The target is a glutaredoxin family protein from Candidatus Marinimicrobia, and the sequence used may be a single domain of it.

Target sequence: MIKHYPLLRFYTKENCQLCNVALEIVKRVAKKLKFTLETVDITQSDDLMMKYGIEIPVIEIDGNLEFKNEVNEKDLLRSIKKYSTEYVT

The starting minibinder, 92 residues long: SRLRRRLRRLARRLLRKIVPPSAISSPREERLYIRIIIKAIRKAVREKMSIEEALKRIMNFFGIDDPEKFEEGKKEVKKLIEVMKEFLKEEQ

This is the structural model for those sequences.
């Protein structure tokens, strides 16, 4: 049995109040479910700024776009569980 | 096109009304922000987003939470949406 814990990518930038709110929700969920968190500062590239600028905060789970702009704890828990699978080998 | 130039002019005007000059470090950065605003307006038109919601997302991106700038920006976003609708109609 191999367990898969998903990778949560959190796209953000400085001076983003919606991003601060969403990060607090992510921290609360991290106390309940196991996943890897990667924060990505979109100002690191023009491509990220164009792709996600007005959408932030953006949450991808295992590379799939799940949330834009806002998130609540219930929906985040459900989404992470969707990607948390066990493999039979 | 003439409509594309108008969109750029209006986006620059909105940017300069809501973002302090000190927050824009170069002409290259200003051009990037103009492109981001235009993309936001295009998305707002395609998704039938309200003026207020579109402006809120733009202001969130810039980290601006000023009610006076919000009221000033609504006028500019309204114009941007009107011109963007015409621009997208011509592309079809």
């Amino acid at each position: 049995m191999i367990k898969h814990y998903p990778l949560l990518r959190f796209y953000t930038k400085e001076n983003c109040q919606l991003c601060n709110v969403a990060l607090e929700i992510v921290k609360r969920v991290a106390k309940k479910l196991k996943f890897t968190l990667e924060t990505v500062d979109i100002t690191q590239s023009d491509d990220l700024m164009m792709k996600y600028g007005i959408e932030i905060p953006v949450i991808e789970i295992d590379g799939n776009l799940e949330f834009k702009n806002e998130v609540n704890e219930k929906d985040l828990l459900r989404s992470i569980k969707k990607y948390s699978t066990e493999y039979v080998t | 096109s003439r409509l594309r130039r108008r969109l750029r002019r209006l986006a620059r005007r909105l940017l300069r009304k809501i973002v302090p000059p000190s927050a824009i470090s170069s002409p290259r950065e200003e051009r990037l922000y103009i492109r981001i605003i235009i993309k936001a307006i295009r998305k707002a038109v395609r998704e039938k987003m309200s003026i207020e919601e579109a402006l809120k997302r733009i202001m969130n991106f810039f980290g601006i939470d000023d009610p006076e700038k919000f009221e000033e920006g609504k006028k500019e976003v309204k114009k941007l949406i009107e011109v963007m609708k015409e621009f997208l109609k011509e592309e079809q």

The site is largely helical. Target Met49, Met50 and Ile54 offer a nonpolar surface, with acidic Asp46 and Glu55 close by, while Lys13, Gln17, Leu18, Ile56, Asn69 and Glu70 make up much of the remainder. The binder meets it with its second and third helices. All structures and outcomes described here are a model's predictions, and none is an experimental measurement.

## Candidate 1: R35V and F61Q

With R35V and F61Q together, predicted binding is much weaker. In the starting design, binder Arg35 lies against target Met50, and binder Phe61 nestles among target Lys13, Met49 and Gly53 while forming a backbone hydrogen bond to Lys13. The candidate cannot be placed reliably on the target. A polar glutamine plausibly suits this niche poorly, but the shortening at position 35 may also contribute.

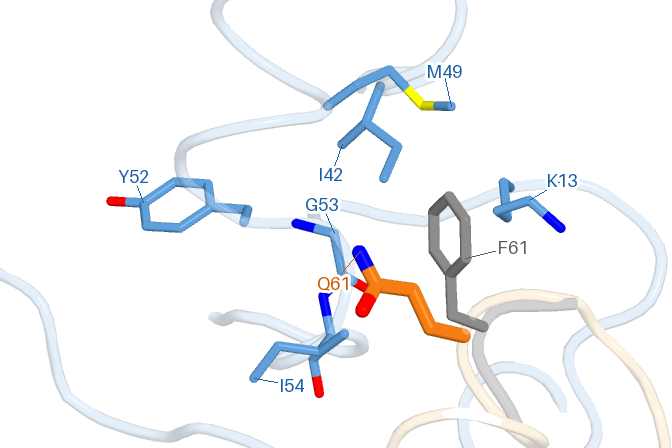
F61Q overlaid on the earlier pose near target Lys13, Met49 and Gly53, with the old side chain gray, the new one orange and target residues blue. The close-ups each come from a single predicted structure, whose polar contacts are dashed; the text counts only contacts that most of the models share.

## Candidate 2: R28N and F62Q

The pair R28N and F62Q ranks lower than the running best. Binder Arg28, on the second helix, forms a salt bridge with target Asp46 that the shorter, neutral asparagine does not replace. Position 62, on the third helix, has no stable contact with the target as either residue. The cost could come from the lost charge pair or from an indirect effect of the glutamine.

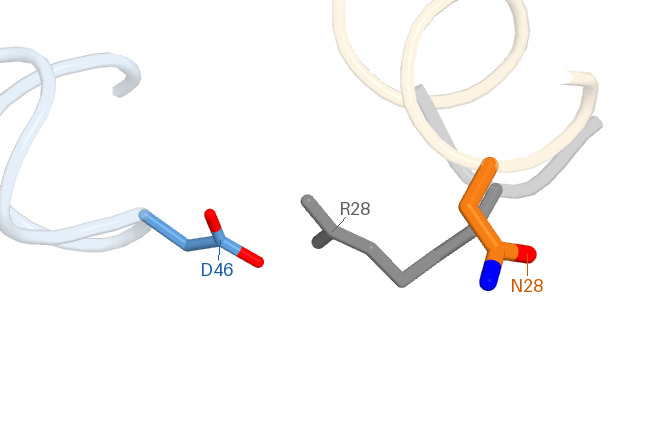
R28N beside target Asp46.

## Candidate 3: E72G

E72G leaves predicted affinity essentially unchanged, and the starting design remains the running best. This position on the binder's fourth helix makes no lasting target contact before or after. Glycine tends to destabilize helices, but no such penalty is evident here.

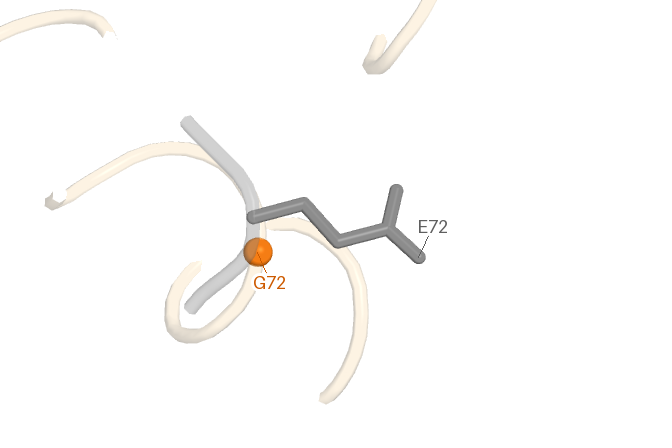
E72G, with no target residue near enough to draw.

## Candidate 4: F61L

F61L ranks level with the running best and is not adopted. Leucine keeps the backbone hydrogen bond to target Lys13 and the packing against Lys13 and Gly53, but no longer reaches Met49. Binder Tyr33 and Ile36 gain contact with target Met49 and Met50, respectively, while binder Lys43 stops resting on target Ile54 and Glu55. An aromatic ring thus appears dispensable at position 61 when another sizeable hydrophobic group takes its place.

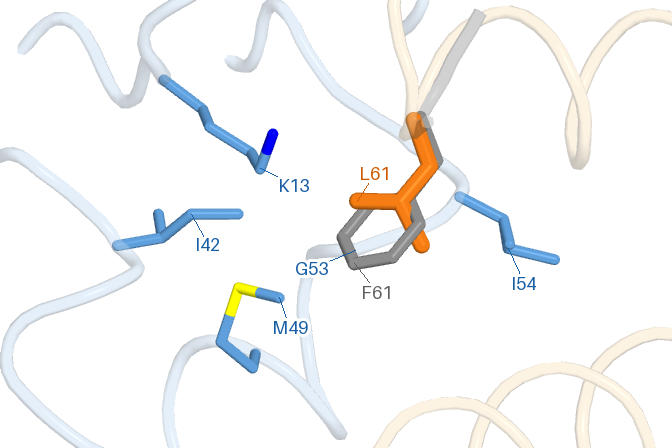
F61L among target Lys13, Ile42, Met49, Gly53 and Ile54.

## Candidate 5: L32Y

L32Y is computed to be strongly unfavorable. Binder Leu32, on the second helix, fits against target Asp46, Met49 and Met50. Tyrosine retains the methionine contacts and hydrogen-bonds to Asp46, but binder Arg28 loses its salt bridge to that residue and binder Lys39 loses its hydrogen bond to the Met50 backbone. Binder Glu47 also comes near target Glu55, a like charge. The ring probably fits less well than leucine and shifts the helix, at a cost that some new packing elsewhere does not repay.

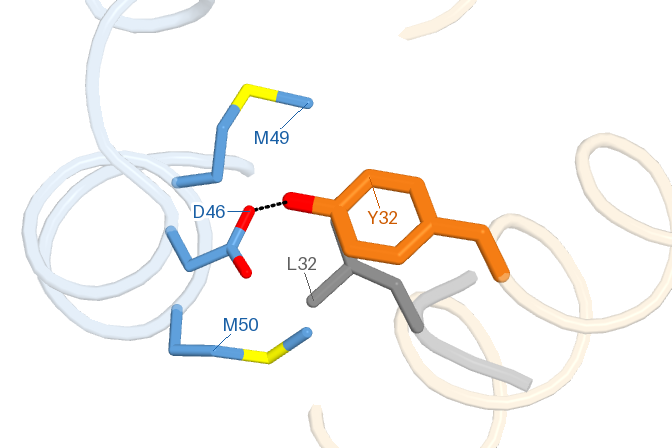
L32Y against target Asp46, Met49 and Met50.

## Candidate 6: A40I and R57Q

Predicted affinity falls when A40I is combined with R57Q. Binder residue 40 touches target Ile54 as either alanine or isoleucine. On the third helix, binder Arg57 pairs with target Glu55, whereas glutamine finds no steady partner. Binder Lys39 trades its packing on target Met50 for Ile54, and binder Lys43 loses its packing on Ile54 and Glu55. Crowding at position 40 and an uncompensated loss at position 57 are both plausible causes.

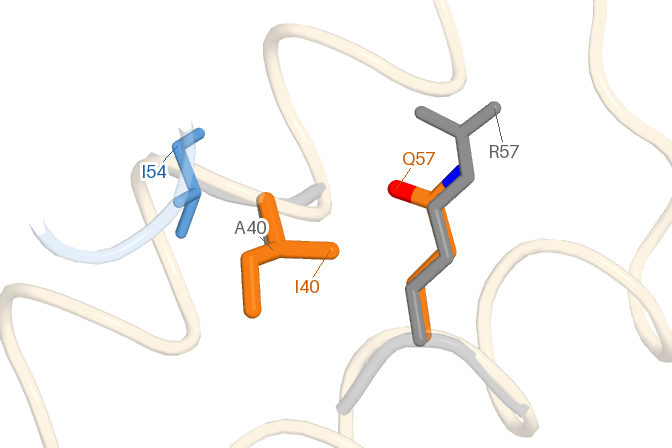
R57Q and A40I near target Ile54, with the old binder overlaid on the new pose.

## Candidate 7: N60D

N60D ranks far lower. Binder Asn60, on the third helix, leans on target Leu18 and hydrogen-bonds to the backbone of target Ile56. Aspartate only grazes Leu18 and loses that bond, and the salt bridge from binder Arg57 to target Glu55 disappears too, as does the packing of binder Lys43 on Ile54. Because the two side chains are nearly identical in shape, chemistry is the likely cause: aspartate cannot donate a hydrogen bond, and its charge is costly to bury.

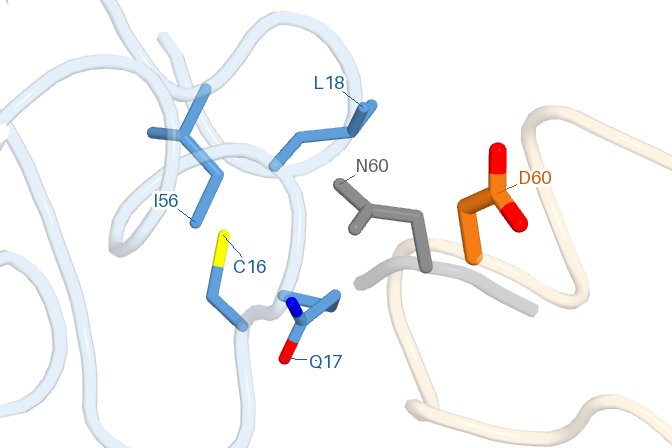
N60D beside target Cys16, Gln17, Leu18 and Ile56.

## Candidate 8: I36Y and N60L

Combining I36Y with N60L makes predicted binding far weaker, and the model settles on no convincing arrangement. Binder Ile36 normally sits on target Met49, where tyrosine may be too bulky. Leucine at position 60 cannot reproduce the asparagine's hydrogen bond to the target backbone. Either swap could account for the result.

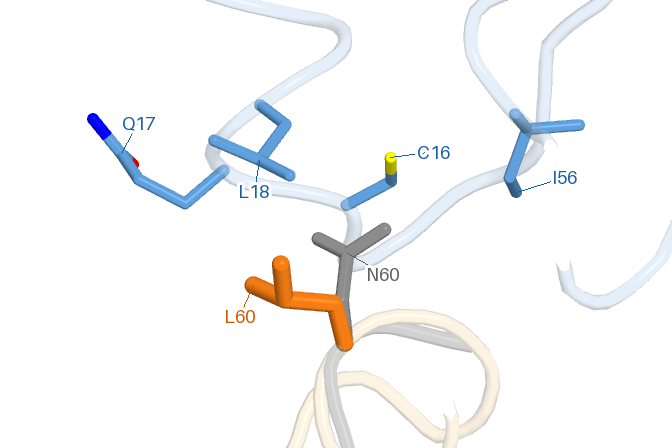
N60L overlaid on the earlier pose near target Cys16, Gln17, Leu18 and Ile56.

## Candidate 9: Y33F and F61Y

Y33F with F61Y is computed to be highly unfavorable, leaving the binder's placement uncertain. The swaps remove a hydroxyl from binder residue 33, which only brushes target Met49, and add one to residue 61, which packs against target Lys13, Met49 and Gly53. A hydroxyl forced into that niche seems the likelier problem, although the pair cannot establish this.

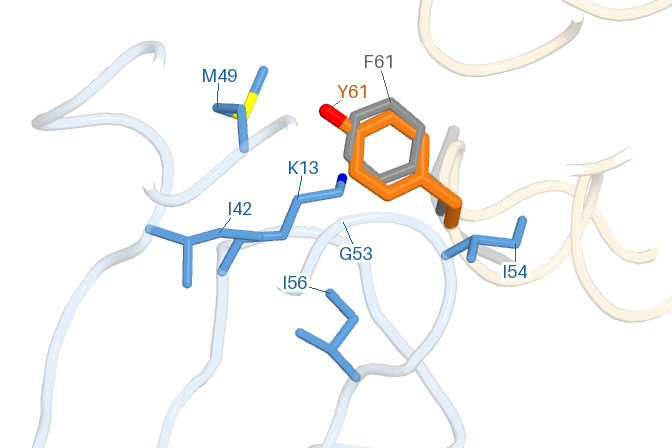
F61Y among target Lys13, Ile42, Met49, Gly53, Ile54 and Ile56.

## Candidate 10: R35T and F61S

Predicted affinity falls sharply with R35T and F61S, and no dependable pose emerges. Both swaps introduce small polar residues where larger binder side chains cover the target, at Met50 for position 35 and at Lys13, Met49 and Gly53 for position 61. Every polar replacement of Phe61 has fared badly while leucine is tolerated, which suggests a need for hydrophobic bulk, though each came with a second swap.

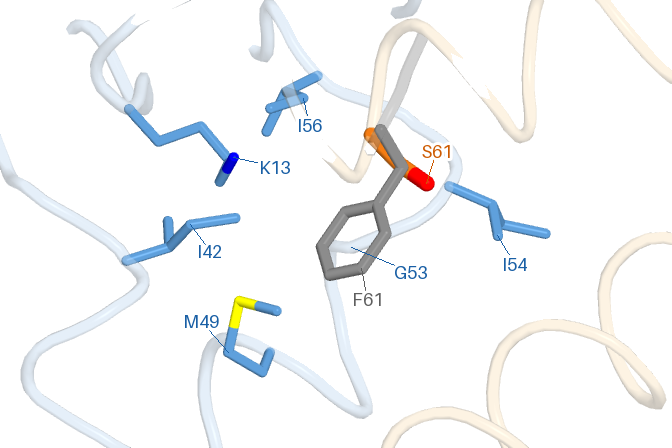
F61S with target Lys13, Ile42, Met49, Gly53, Ile54 and Ile56 around it.

## Candidate 11: R57Y

With R57Y, predicted binding is stronger, and this candidate becomes the running best. The binder gives up its arginine's salt bridge to target Glu55, but the tyrosine packs against target Leu18, Ile54 and Asn69 and hydrogen-bonds to Glu70. Binder Asn60 also gains a bond to the backbone of target Gln17. A broad ring with a polar tip apparently suits this mixed surface better than an exposed charge pair, supplying contacts that glutamine did not.

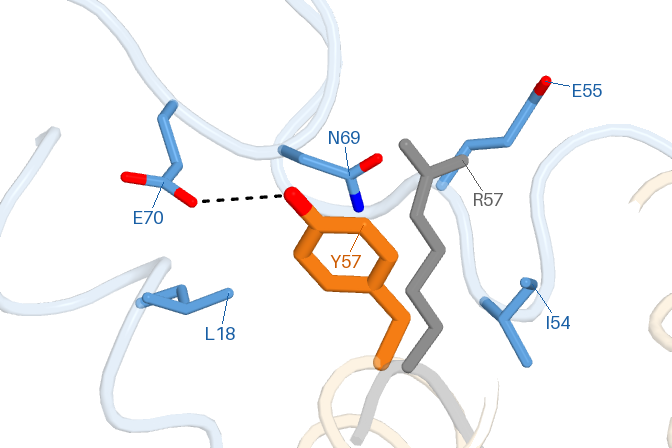
R57Y amid target Leu18, Ile54, Glu55, Asn69 and Glu70.

## Candidate 12: F62L and F87E

F62L together with F87E ranks higher, and both swaps are carried forward in the new running best. Binder Phe62 only skims target Asn15, and neither Leu62 nor either residue at position 87, on the fourth helix, holds a target contact. Binder Tyr33 now packs on target Met49 and binder Ile36 on Met50, while binder Gly63 loses a backbone hydrogen bond to Asn15. The helices may settle differently, but the contacts do not clearly explain the gain or assign it to one swap.

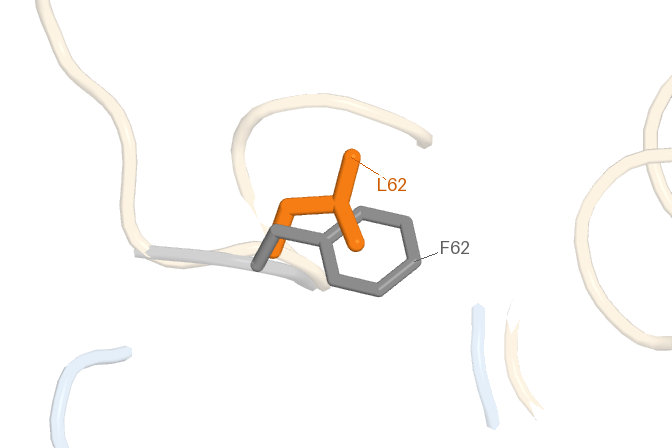
F62L, with no target residue within drawing range.

## Candidate 13: R28N

On its own, R28N makes no appreciable difference to predicted affinity, so the running best keeps its arginine. The salt bridge to target Asp46 is again lost without replacement, implying that it contributes little. This points toward F62Q as the cause of the decline in candidate 2, although the surrounding design has since changed.

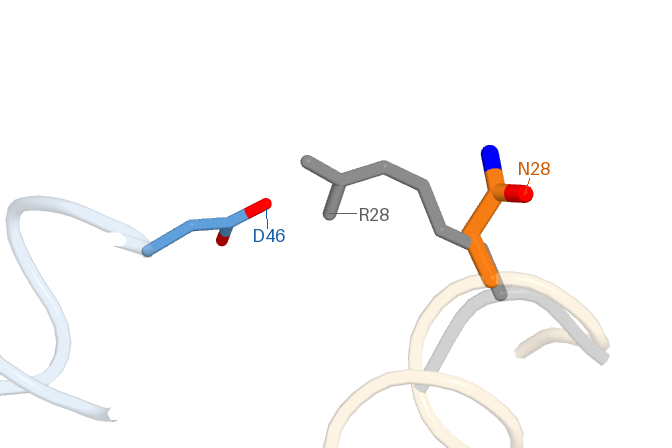
R28N next to target Asp46.

## Candidate 14: K39M

K39M is computed to be unfavorable. Binder Lys39, on the second helix, both lies along target Met50 and hydrogen-bonds to its backbone. Methionine preserves the packing but has no amino group to make the bond. Binder Tyr33 also loses its contact with target Met49, and binder Tyr57 its bond to Glu70, so the lysine may help to position the wider interface.

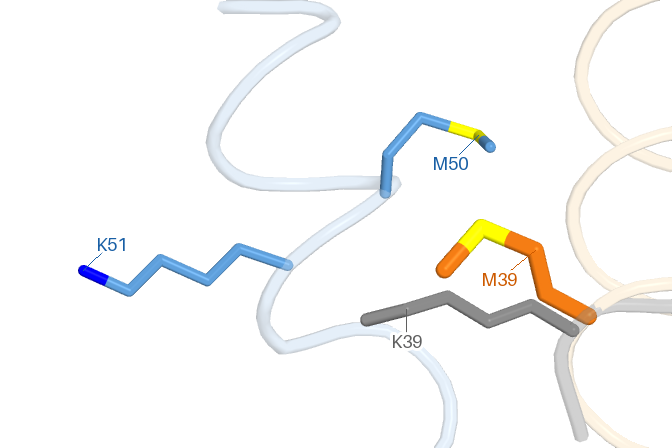
K39M beside target Met50 and Lys51.

## Candidate 15: R35K

Predicted binding holds steady with R35K, and the swap is not retained. Like arginine, the binder's lysine lies against target Met50. What matters here is probably the long aliphatic stem they share, more than the particular charged tip.

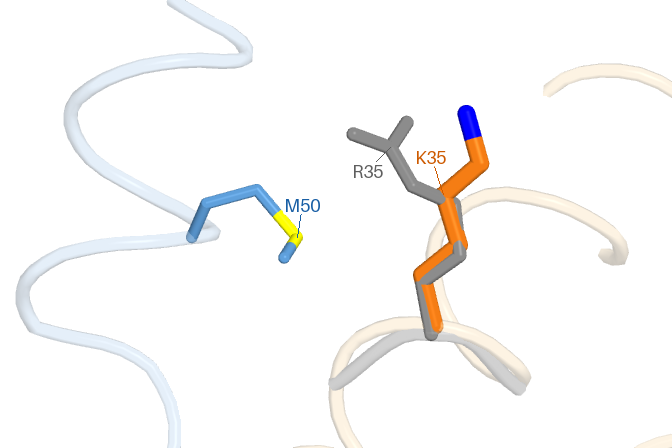
R35K against target Met50.

## Candidate 16: L32H

L32H ranks far below the running best, and the model cannot dock it with confidence. Histidine puts a rigid, polar ring where the binder's leucine meets target Asp46, Met49 and Met50. Taken with L32Y, this suggests that the position prefers a compact aliphatic side chain to a polar ring.

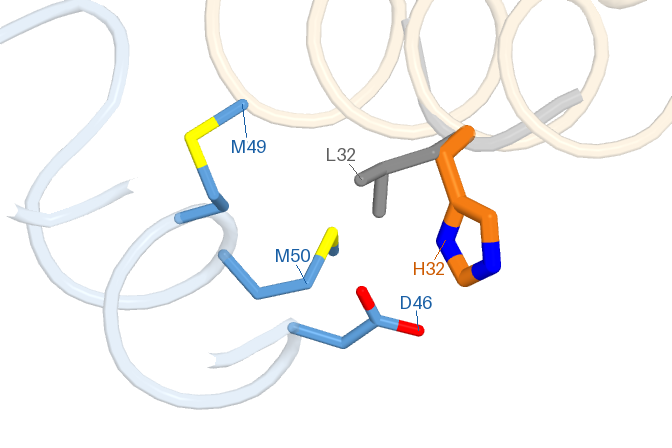
L32H overlaid on the earlier pose near target Asp46, Met49 and Met50.

## The resulting design

The best design overall is candidate 12, which carries R57Y, F62L and F87E. It ranks far higher than the starting design, and its interface is predicted with confidence.

Final sequence: SRLRRRLRRLARRLLRKIVPPSAISSPREERLYIRIIIKAIRKAVREKMSIEEALKYIMNFLGIDDPEKFEEGKKEVKKLIEVMKEELKEEQ

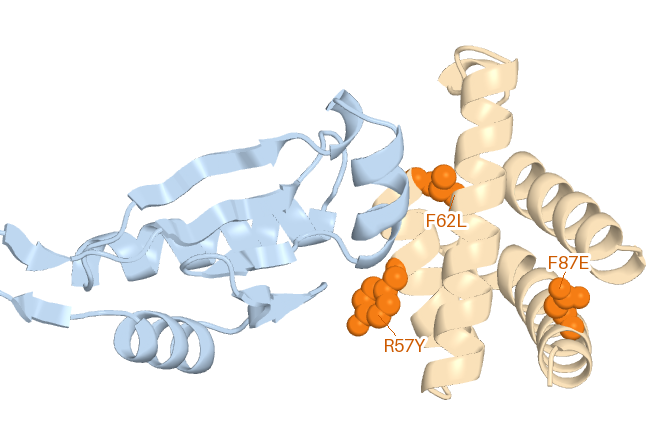
The final complex, with the target pale blue, the binder pale orange and the side chains that differ from the start as orange spheres.

The predictions favor a binder that covers target Met49 and Met50 with nonpolar groups from its second helix: leucine at position 32, supported by Tyr33, Ile36 and a long side chain, arginine or lysine, at 35. Lysine is preferred at 39, where it bonds to the Met50 backbone. On the third helix, they favor tyrosine at 57 to reach target Leu18, Asn69 and Glu70, asparagine at 60 to bond to the backbone of target Gln17, Leu18 and Ile56, and phenylalanine or leucine at 61, beside target Lys13 and Gly53.

Salt bridges appear secondary, since the one from binder Arg28 can be removed without predicted cost, though those from binder Lys43 to target Glu55 and binder Lys56 to target Glu70 are untested. The changes to avoid are polar rings at position 32, a negative charge at 60, loss of the hydrogen-bond donor at 39 and, on the less direct evidence of paired swaps, polar side chains at 61.